# Varying a minibinder against a bacterial phosphotransferase

The target is a bacterial phosphotransferase, or possibly a single domain of it.

Target sequence: MCLLDEVTHWDDRSVVCVTNTHRDPANPLRRDGQLSALHAFEYGAQAAAVHGGLRARSAGATAPPGYLVALRDAHLHAMRLDDIDSPLHICASRLFGDGINTVYECRVSAGESLLANGRITIMPRT

Starting binder sequence: MVRIRLIIFVDEDKTREEILRLIVEKVGPRIKSGDVELDVEIVPPWMSSREREPSSDDVEVFIFV

The predicted pose of the binder on its target:
Amino acid sequence: MCLLDEVTHWDDRSVVCVTNTHRDPANPLRRDGQLSALHAFEYGAQAAAVHGGLRARSAGATAPPGYLVALRDAHLHAMRLDDIDSPLHICASRLFGDGINTVYECRVSAGESLLANGRITIMPRT
Amino acid sequence: MVRIRLIIFVDEDKTREEILRLIVEKVGPRIKSGDVELDVEIVPPWMSSREREPSSDDVEVFIFV
């Protein structure tokens, strides 16, 4: 399941993605026709995975799949995403990585409105 | 503001998507407004104690401020 439409920017520390999939009635995360704003963290996690893959590829490697081990300081500023008419922007910024755990700060916004933010911790899977 | 803390003990390998769906199922009914602070710890199967937990899938603590 890919929720992201496009990578608009990335560098060693961060990635910005854009998507309209929150408005898709066939979005598999919808329940009773609604897409909870809590799913913003799946958008953030997919952006972090994209960034990890881009970093690995630039170093001539392939990123292993990641296992979610924490969601910290996660804030919601909206209840649902499906009724937001503008594209979502997802910014994932790599704060820390020691070869065991990687921490990303994630922000999901629409226009000038921040919808959700928080930190996710990813551990590589084998 | 509503504060929610979960500790999720995972018995089987689950994907990130599966874990986030569980979080949504546990947290969703408790959200009354869009002003929520959330902390979740996920304990994977290889890190959890073998000691039985009576309620192994969640621990919820919330504080209104």

Every structure and outcome here is a computed prediction, and none has been measured in the lab.

## 1. R16E and I42E

Together, R16E and I42E in the binder produce far looser predicted binding than the parent, which is the best design so far. In the parent, R16 on the first helix forms a salt bridge with target E42 and rests against A45 and L68. Binder I42, on the second strand, touches target L68 and V69 and pairs its backbone with V69.

The variant cannot be placed reliably on the target. Charge repulsion at position 16 and a buried charge at 42 are both plausible causes, and neither replacement is kept.

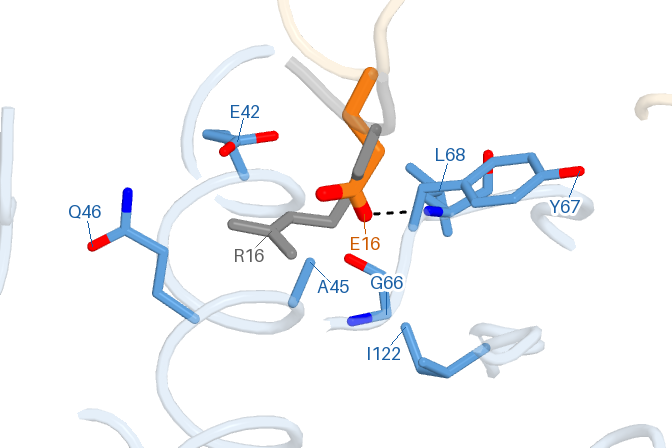
Binder R16E near target E42, A45 and L68, with the old side chain in gray, the new one in orange and target residues in blue. These views use one predicted model apiece and draw its polar contacts as dashes; the description keeps to bonds found in a majority of the models.

## 2. E17A

The E17A variant looks like a wash in the prediction. Binder E17, on the first helix, leans on target M1, while alanine only grazes M1, L29 and E42. The glutamate seems to contribute little on balance, and the parent stays as it is.

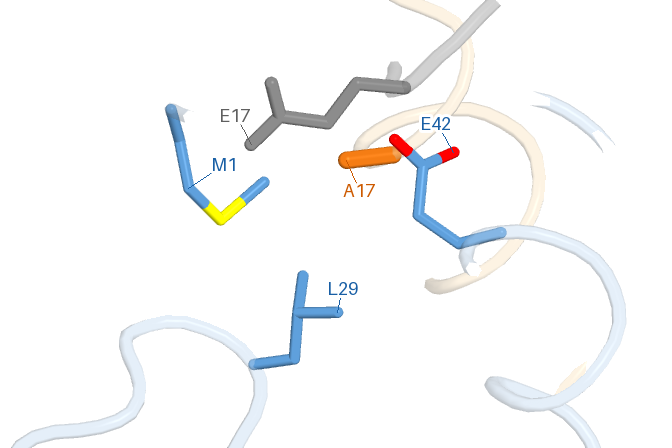
Binder E17A with target M1, L29 and E42.

## 3. L20N and V24L

After L20N and V24L, predicted binding is weaker. Both positions lie on the binder's first helix, where L20 sits against target F41, E42 and L68, and V24 against target L38 and H39.

No dependable model of the complex emerges. Asparagine may be too polar for this largely greasy patch, or leucine too bulky at 24, but the two effects cannot be separated. Both are dropped.

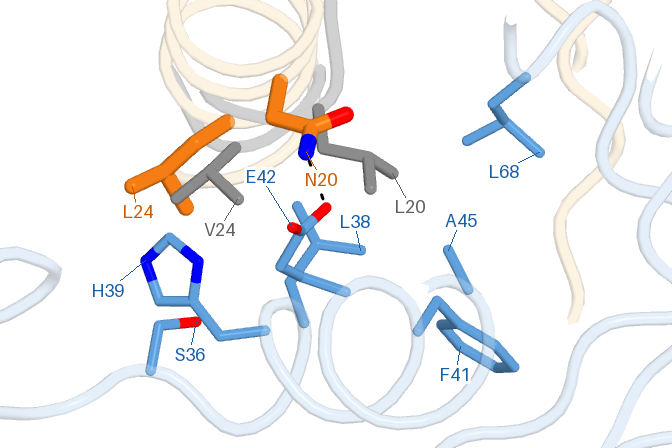
Binder L20N and V24L with target L38, H39, F41, E42 and L68.

## 4. K14F and L38V

Binding-wise, the variant with K14F and L38V is predicted to be impaired. Binder loop residue 14 only skims target Y67 either way, and loses a faint touch with R125. On the second strand, valine at 38 keeps the backbone hydrogen bond to target A74 but gives up leucine's contact with L71. Binder G34 also loses its backbone bond to target H77.

A looser fit along the strand could be responsible, though K14F may share the blame. The parent is retained.

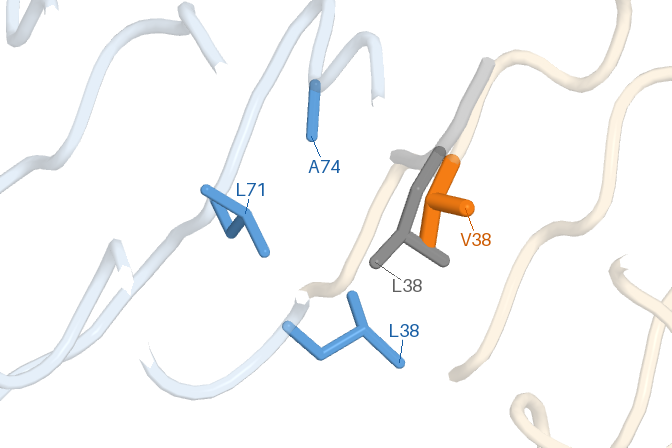
Binder L38V with target L38, L71 and A74.

## 5. I42L

Relative to the parent, I42L is predicted to make a poorer binder. The isoleucine lies against target L68 and V69, but with leucine the binder's position becomes uncertain.

These side chains are the same size and similarly hydrophobic, which points to shape. Isoleucine branches right next to the backbone, a feature that suits strands and may support the pairing with target V69. I42 stays.

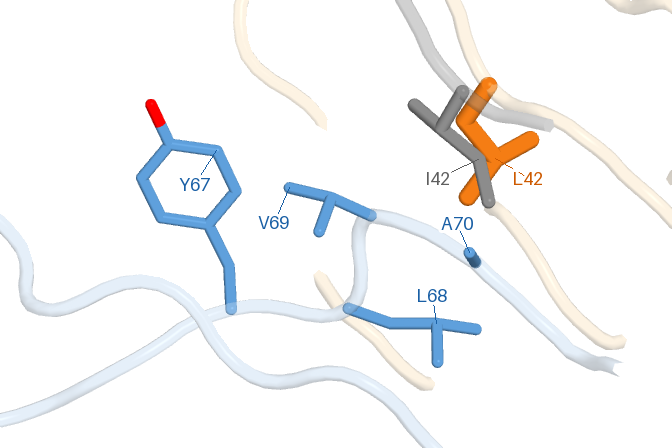
Binder I42L with target Y67, L68, V69 and A70.

## 6. I31Q and S55I

With I31Q and S55I, predicted binding strength seems higher than for the parent. Binder loop residue I31 makes nonpolar contacts with target L38 and M79. Glutamine keeps the M79 contact and adds a hydrogen bond to the backbone of target A78. Position 55, also in a loop, has no lasting contact before or after.

Elsewhere, binder I23 meets target L38, V24 meets target S36, and R21 approaches the similarly charged target R31. Binder L38 and D39 lose contact with target L71 and R72, respectively. The new hydrogen bond is an appealing explanation, but S55I could act indirectly. Both replacements enter the new parent.

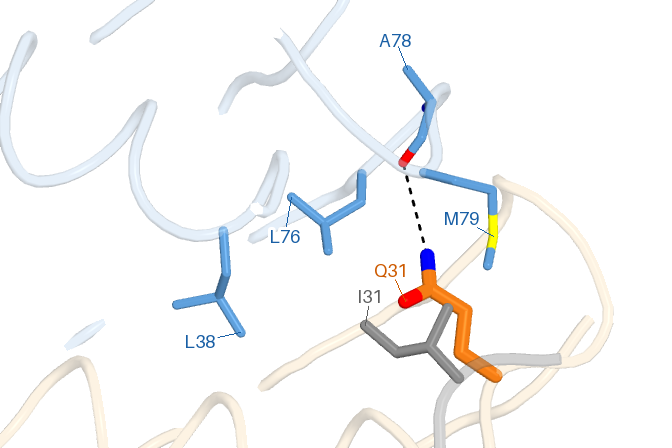
Binder I31Q with target L38, L76, A78 and M79.

## 7. R16F and D39F

Combining R16F and D39F in the binder produces looser predicted binding. Phenylalanine at 16 touches target A45, G66, Y67, L68 and I122, but cannot form the salt bridge to E42. On the binder's second strand, F39 merely brushes target L71 and D73, whereas D39 hydrogen-bonds to the D73 backbone.

Binder V40 also loses its bond to target R72, and P44 slips off target Y67 and V69. The added nonpolar contact apparently fails to offset these losses, and the pair is discarded.

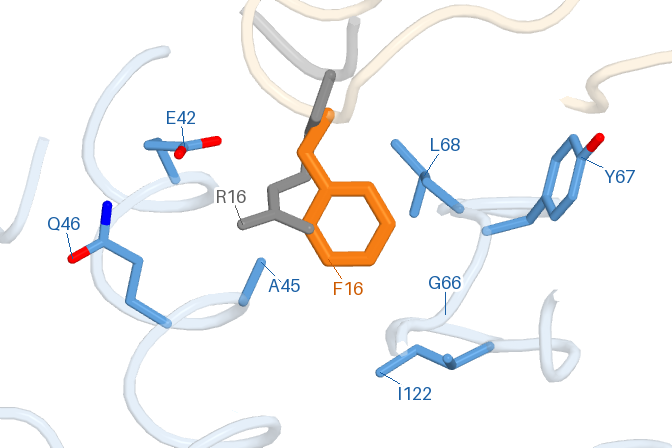
Binder R16F with target E42, A45, G66, Y67, L68 and I122.

## 8. I42Y

In the prediction, I42Y looks like a big step backward. Isoleucine fits against target L68 and V69, while the tyrosine variant finds no convincing placement. The ring may be too large for the site. Since leucine also fares worse, the simplest reading is that this strand position needs isoleucine's particular shape, and I42 remains.

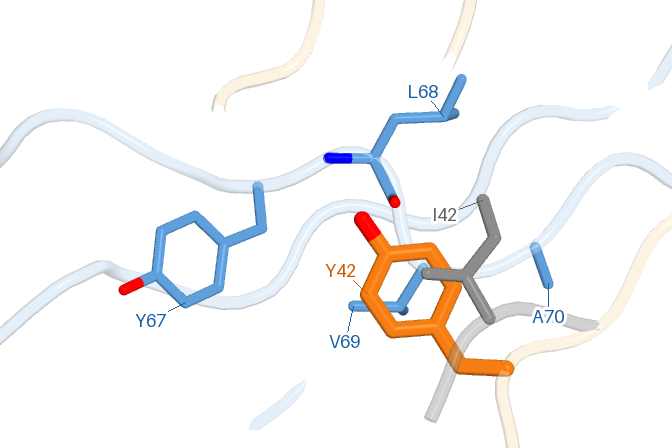
Binder I42Y with target Y67, L68, V69 and A70.

## 9. R16L

Predicted binding after R16L is weaker. Leucine keeps arginine's contacts with target A45 and L68 but loses E42, salt bridge included. Binder E17 now sits near that same negative charge. Binder D13 and L38 pick up contacts, while I23 and P44 lose theirs.

This single replacement suggests that a hydrophobic side chain does only part of arginine's job, so the parent keeps R16.

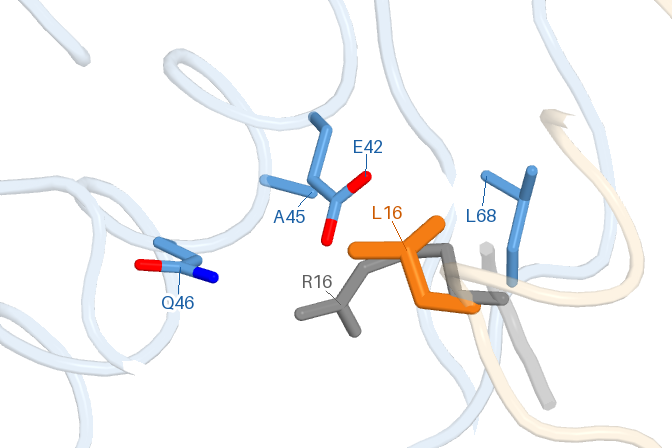
Binder R16L with target E42, A45, Q46 and L68.

## 10. L20E

For L20E, modelled binding is impaired. Binder L20 nestles against target F41 and E42. Glutamate still touches E42, but loses the aromatic ring and brings one negative charge up to another. Binder D39 regains contact with target R72, evidently without making up the difference.

Along with the earlier asparagine variant, this suggests that position 20 prefers a nonpolar side chain. Leucine stays.

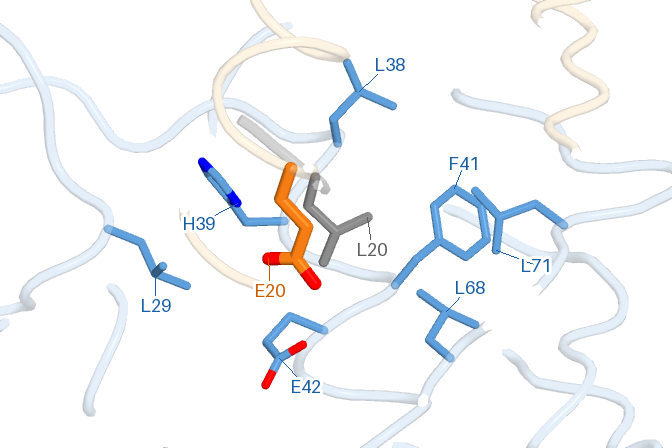
Binder L20E with target F41, E42, L68 and L71.

## 11. V40N

Compared with the parent, V40N is expected to make a much poorer binder. V40 sits in the binder's second strand, with its side chain against target L71 and its backbone hydrogen-bonded to L71 and R72.

The asparagine variant has no trustworthy bound model. Asparagine is polar and less suited to strands than valine, so it may disturb both the packing and the backbone pairing. It is not kept.

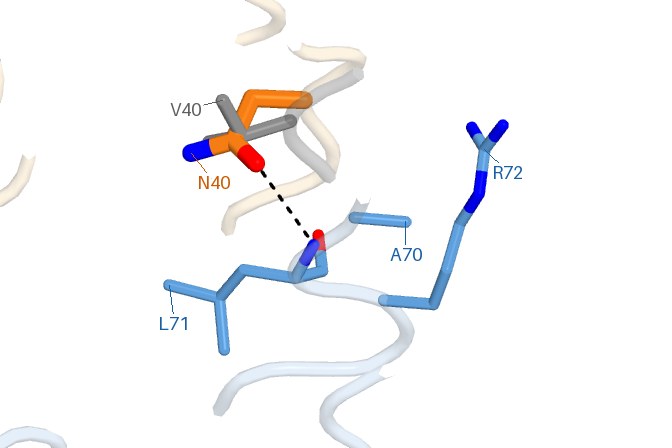
Binder V40N with target A70, L71 and R72.

## 12. V27I

Binding strength for the V27I variant is computed to be higher than for the parent. Binder V27, on the first helix, rests against target L38, while isoleucine makes only light contact with L38 and L76.

The contacts do not explain the gain, although a slightly larger hydrophobic side chain might settle the helix better. V27I is carried forward.

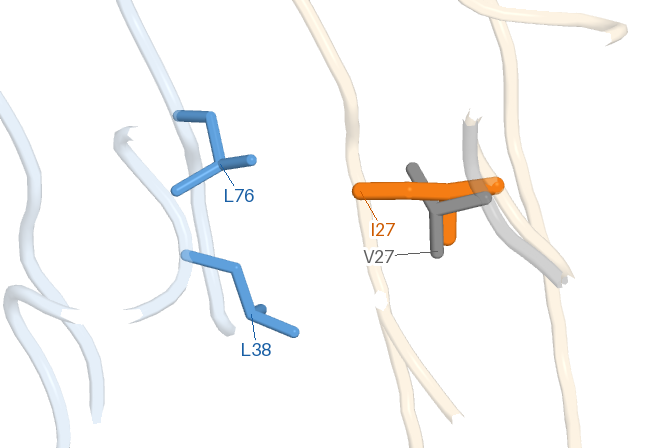
Binder V27I with target L38 and L76.

## 13. E17A

Applied to the current parent, E17A produces tighter predicted binding. The glutamate here lies against target M1 and L29, and alanine just brushes those residues, H39 and E42. Binder G34 loses a backbone bond to target A78, and P44 loses contact with target V69.

Removing a negative charge near target E42 might help, and alanine favors helices, but the contacts show no clear cause. The same replacement was neutral before I31Q, S55I and V27I, so its effect seems to depend on context. A17 joins the parent.

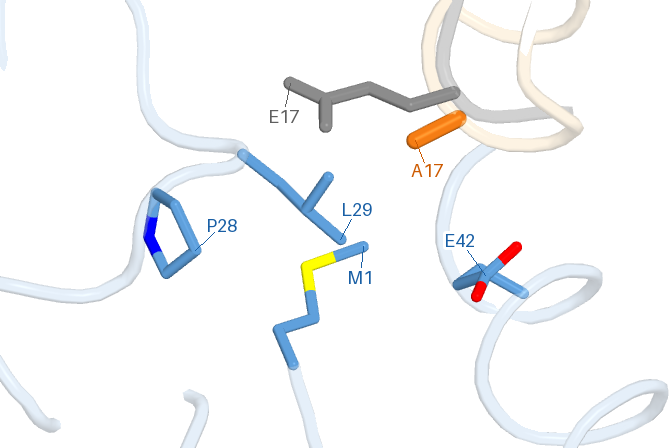
Binder E17A with target M1, P28, L29 and E42.

## 14. R21E and L38R

The variant with R21E and L38R looks like a major setback in the prediction. In the parent, R21 on the first helix hydrogen-bonds to the backbone of target L29 and lies along target R31 despite their shared charge. Binder L38 pairs its backbone with target A74.

The variant cannot be positioned with confidence. Glutamate might seem a natural partner for target R31, but it cannot donate arginine's hydrogen bond, and L38R puts a charge near a hydrophobic surface. Either could be costly, and both are dropped.

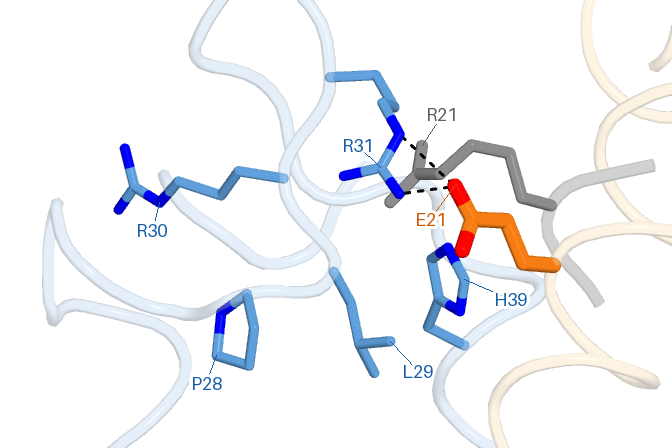
Binder R21E with target P28, L29, R30, R31 and H39.

## 15. D35P and P54S

After D35P and P54S, predicted binding is about the same. Both are binder loop positions. D35 grazes target L76 and H77, while P35 has no consistent contact, and neither residue at 54 does.

Other interactions reshuffle: binder Q31 and V36 lose hydrogen bonds, binder L38 gains one, R21 switches from target L29 to P28, and D13 forms a salt bridge with target R125. These changes may roughly cancel, and the parent is unchanged.

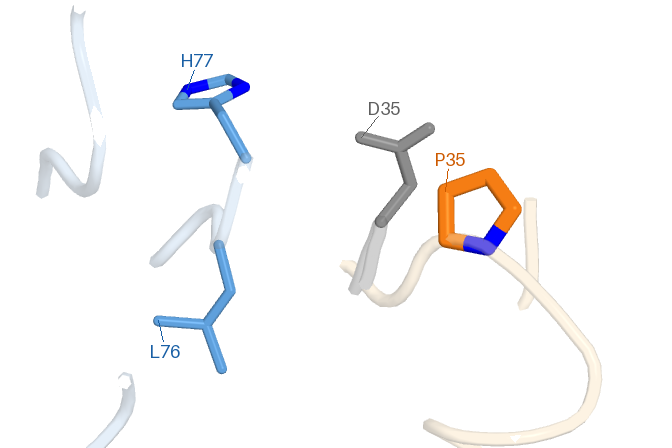
Binder D35P with target L76 and H77.

## 16. R21Q

Binding-wise, R21Q is predicted to be impaired. Glutamine still touches target R31, now without the charge conflict, and hydrogen-bonds to target H39. However, the bond to the target L29 backbone disappears, as does the one from binder Q31 to target A78.

Gains at binder D13, I19 and L20 do not compensate. Arginine's reach to the target loop may matter more than the repulsion, and R21 is retained.

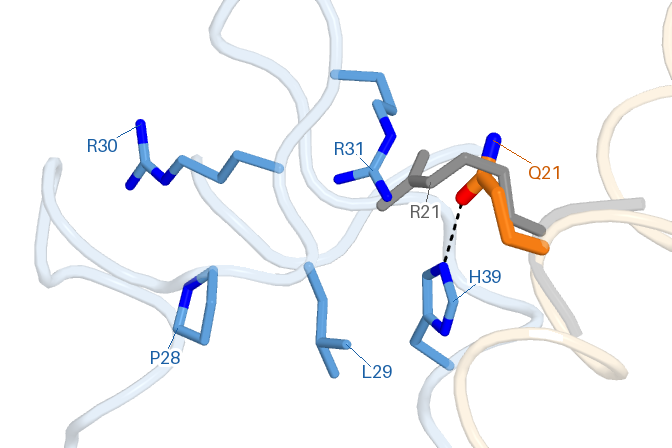
Binder R21Q with target P28, L29, R31 and H39.

## 17. R16D

Relative to the parent, R16D gives a poorer binder in the model. Aspartate touches target L68 and hydrogen-bonds to its backbone, but loses A45 and turns the salt bridge with target E42 into a meeting of like charges.

Binder L20 gains contact with target F41 and L68, while R21 loses its bond to target L29. The result fits a preference for positive charge at 16, so arginine stays.

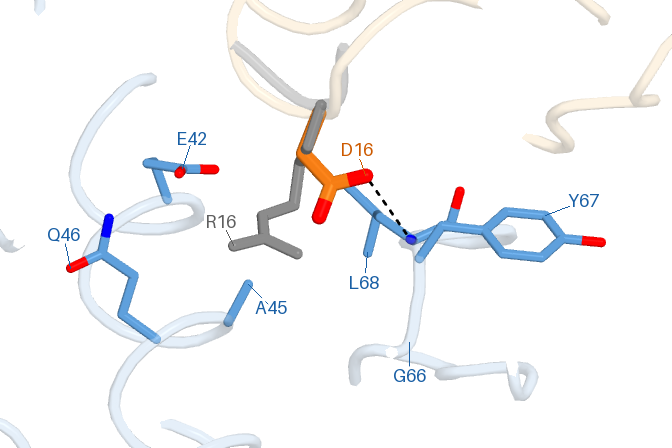
Binder R16D with target E42, A45, Y67 and L68.

## 18. E12P and R16D

With E12P and R16D together, predicted binding strength seems far lower than for the parent. D16 again sits close to the negative target E42. Binder loop residue E12 only skims target R125, whereas P12 accepts a backbone hydrogen bond from it. Binder W46 and M47 lose their contacts with target Y67 and M123, respectively.

The drop exceeds that of R16D alone, so proline appears to add a cost here, perhaps by constraining the loop. Neither replacement is kept.

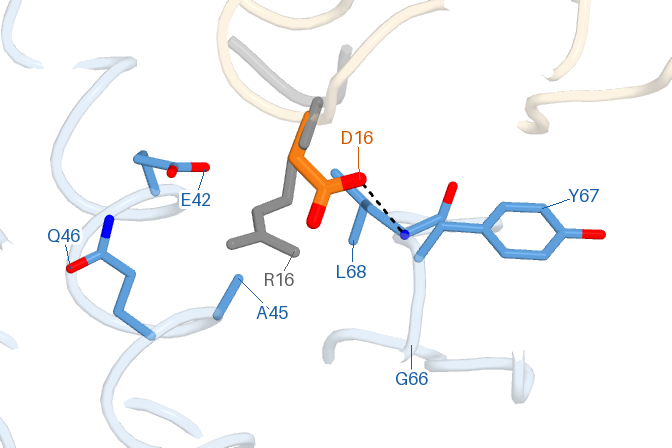
Binder R16D with target E42, A45, Q46, G66, Y67 and L68.

## The best design and what this target wants

The best design comes from variant 13 and carries E17A, V27I, I31Q and S55I. It is predicted to bind far better than the starting binder, with a confidently modelled interface.

Final binder sequence: MVRIRLIIFVDEDKTRAEILRLIVEKIGPRQKSGDVELDVEIVPPWMSSREREPISDDVEVFIFV

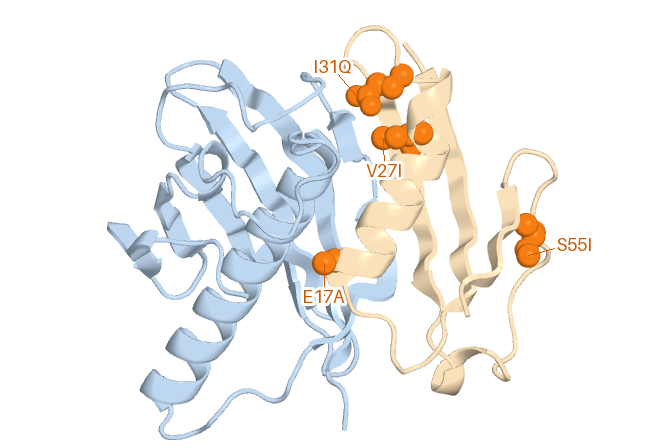
The final complex, with the target in pale blue, the binder in pale orange and side chains that differ from the start as orange spheres.

The predictions favor a binder strand, residues 36 to 42, that pairs its backbone with the target between V69 and L76. Binder V40 and I42 appear central, and both are hydrophobic and branched near the backbone. Avoid asparagine at 40, and tyrosine or even leucine at 42. Leucine remains the safest choice at binder position 38. Beyond the strand, binder P44, W46 and M47 cover target Y67 and M123.

On the binder's helix, the predictions favor arginine at 16 to pair with target E42 and arginine at 21 to reach the target L29 backbone. Between them, they prefer a small alanine at 17, at least in the later parent, and a nonpolar leucine at 20. Binder I23, V24 and I27 offer hydrophobic surface near target L38. In the following loop, Q31 can bond to the target A78 backbone, though its benefit is seen only together with S55I.

Above all, the predictions argue against placing acidic residues beside target E42, giving up either helix arginine, or disturbing the close fit of the paired strand.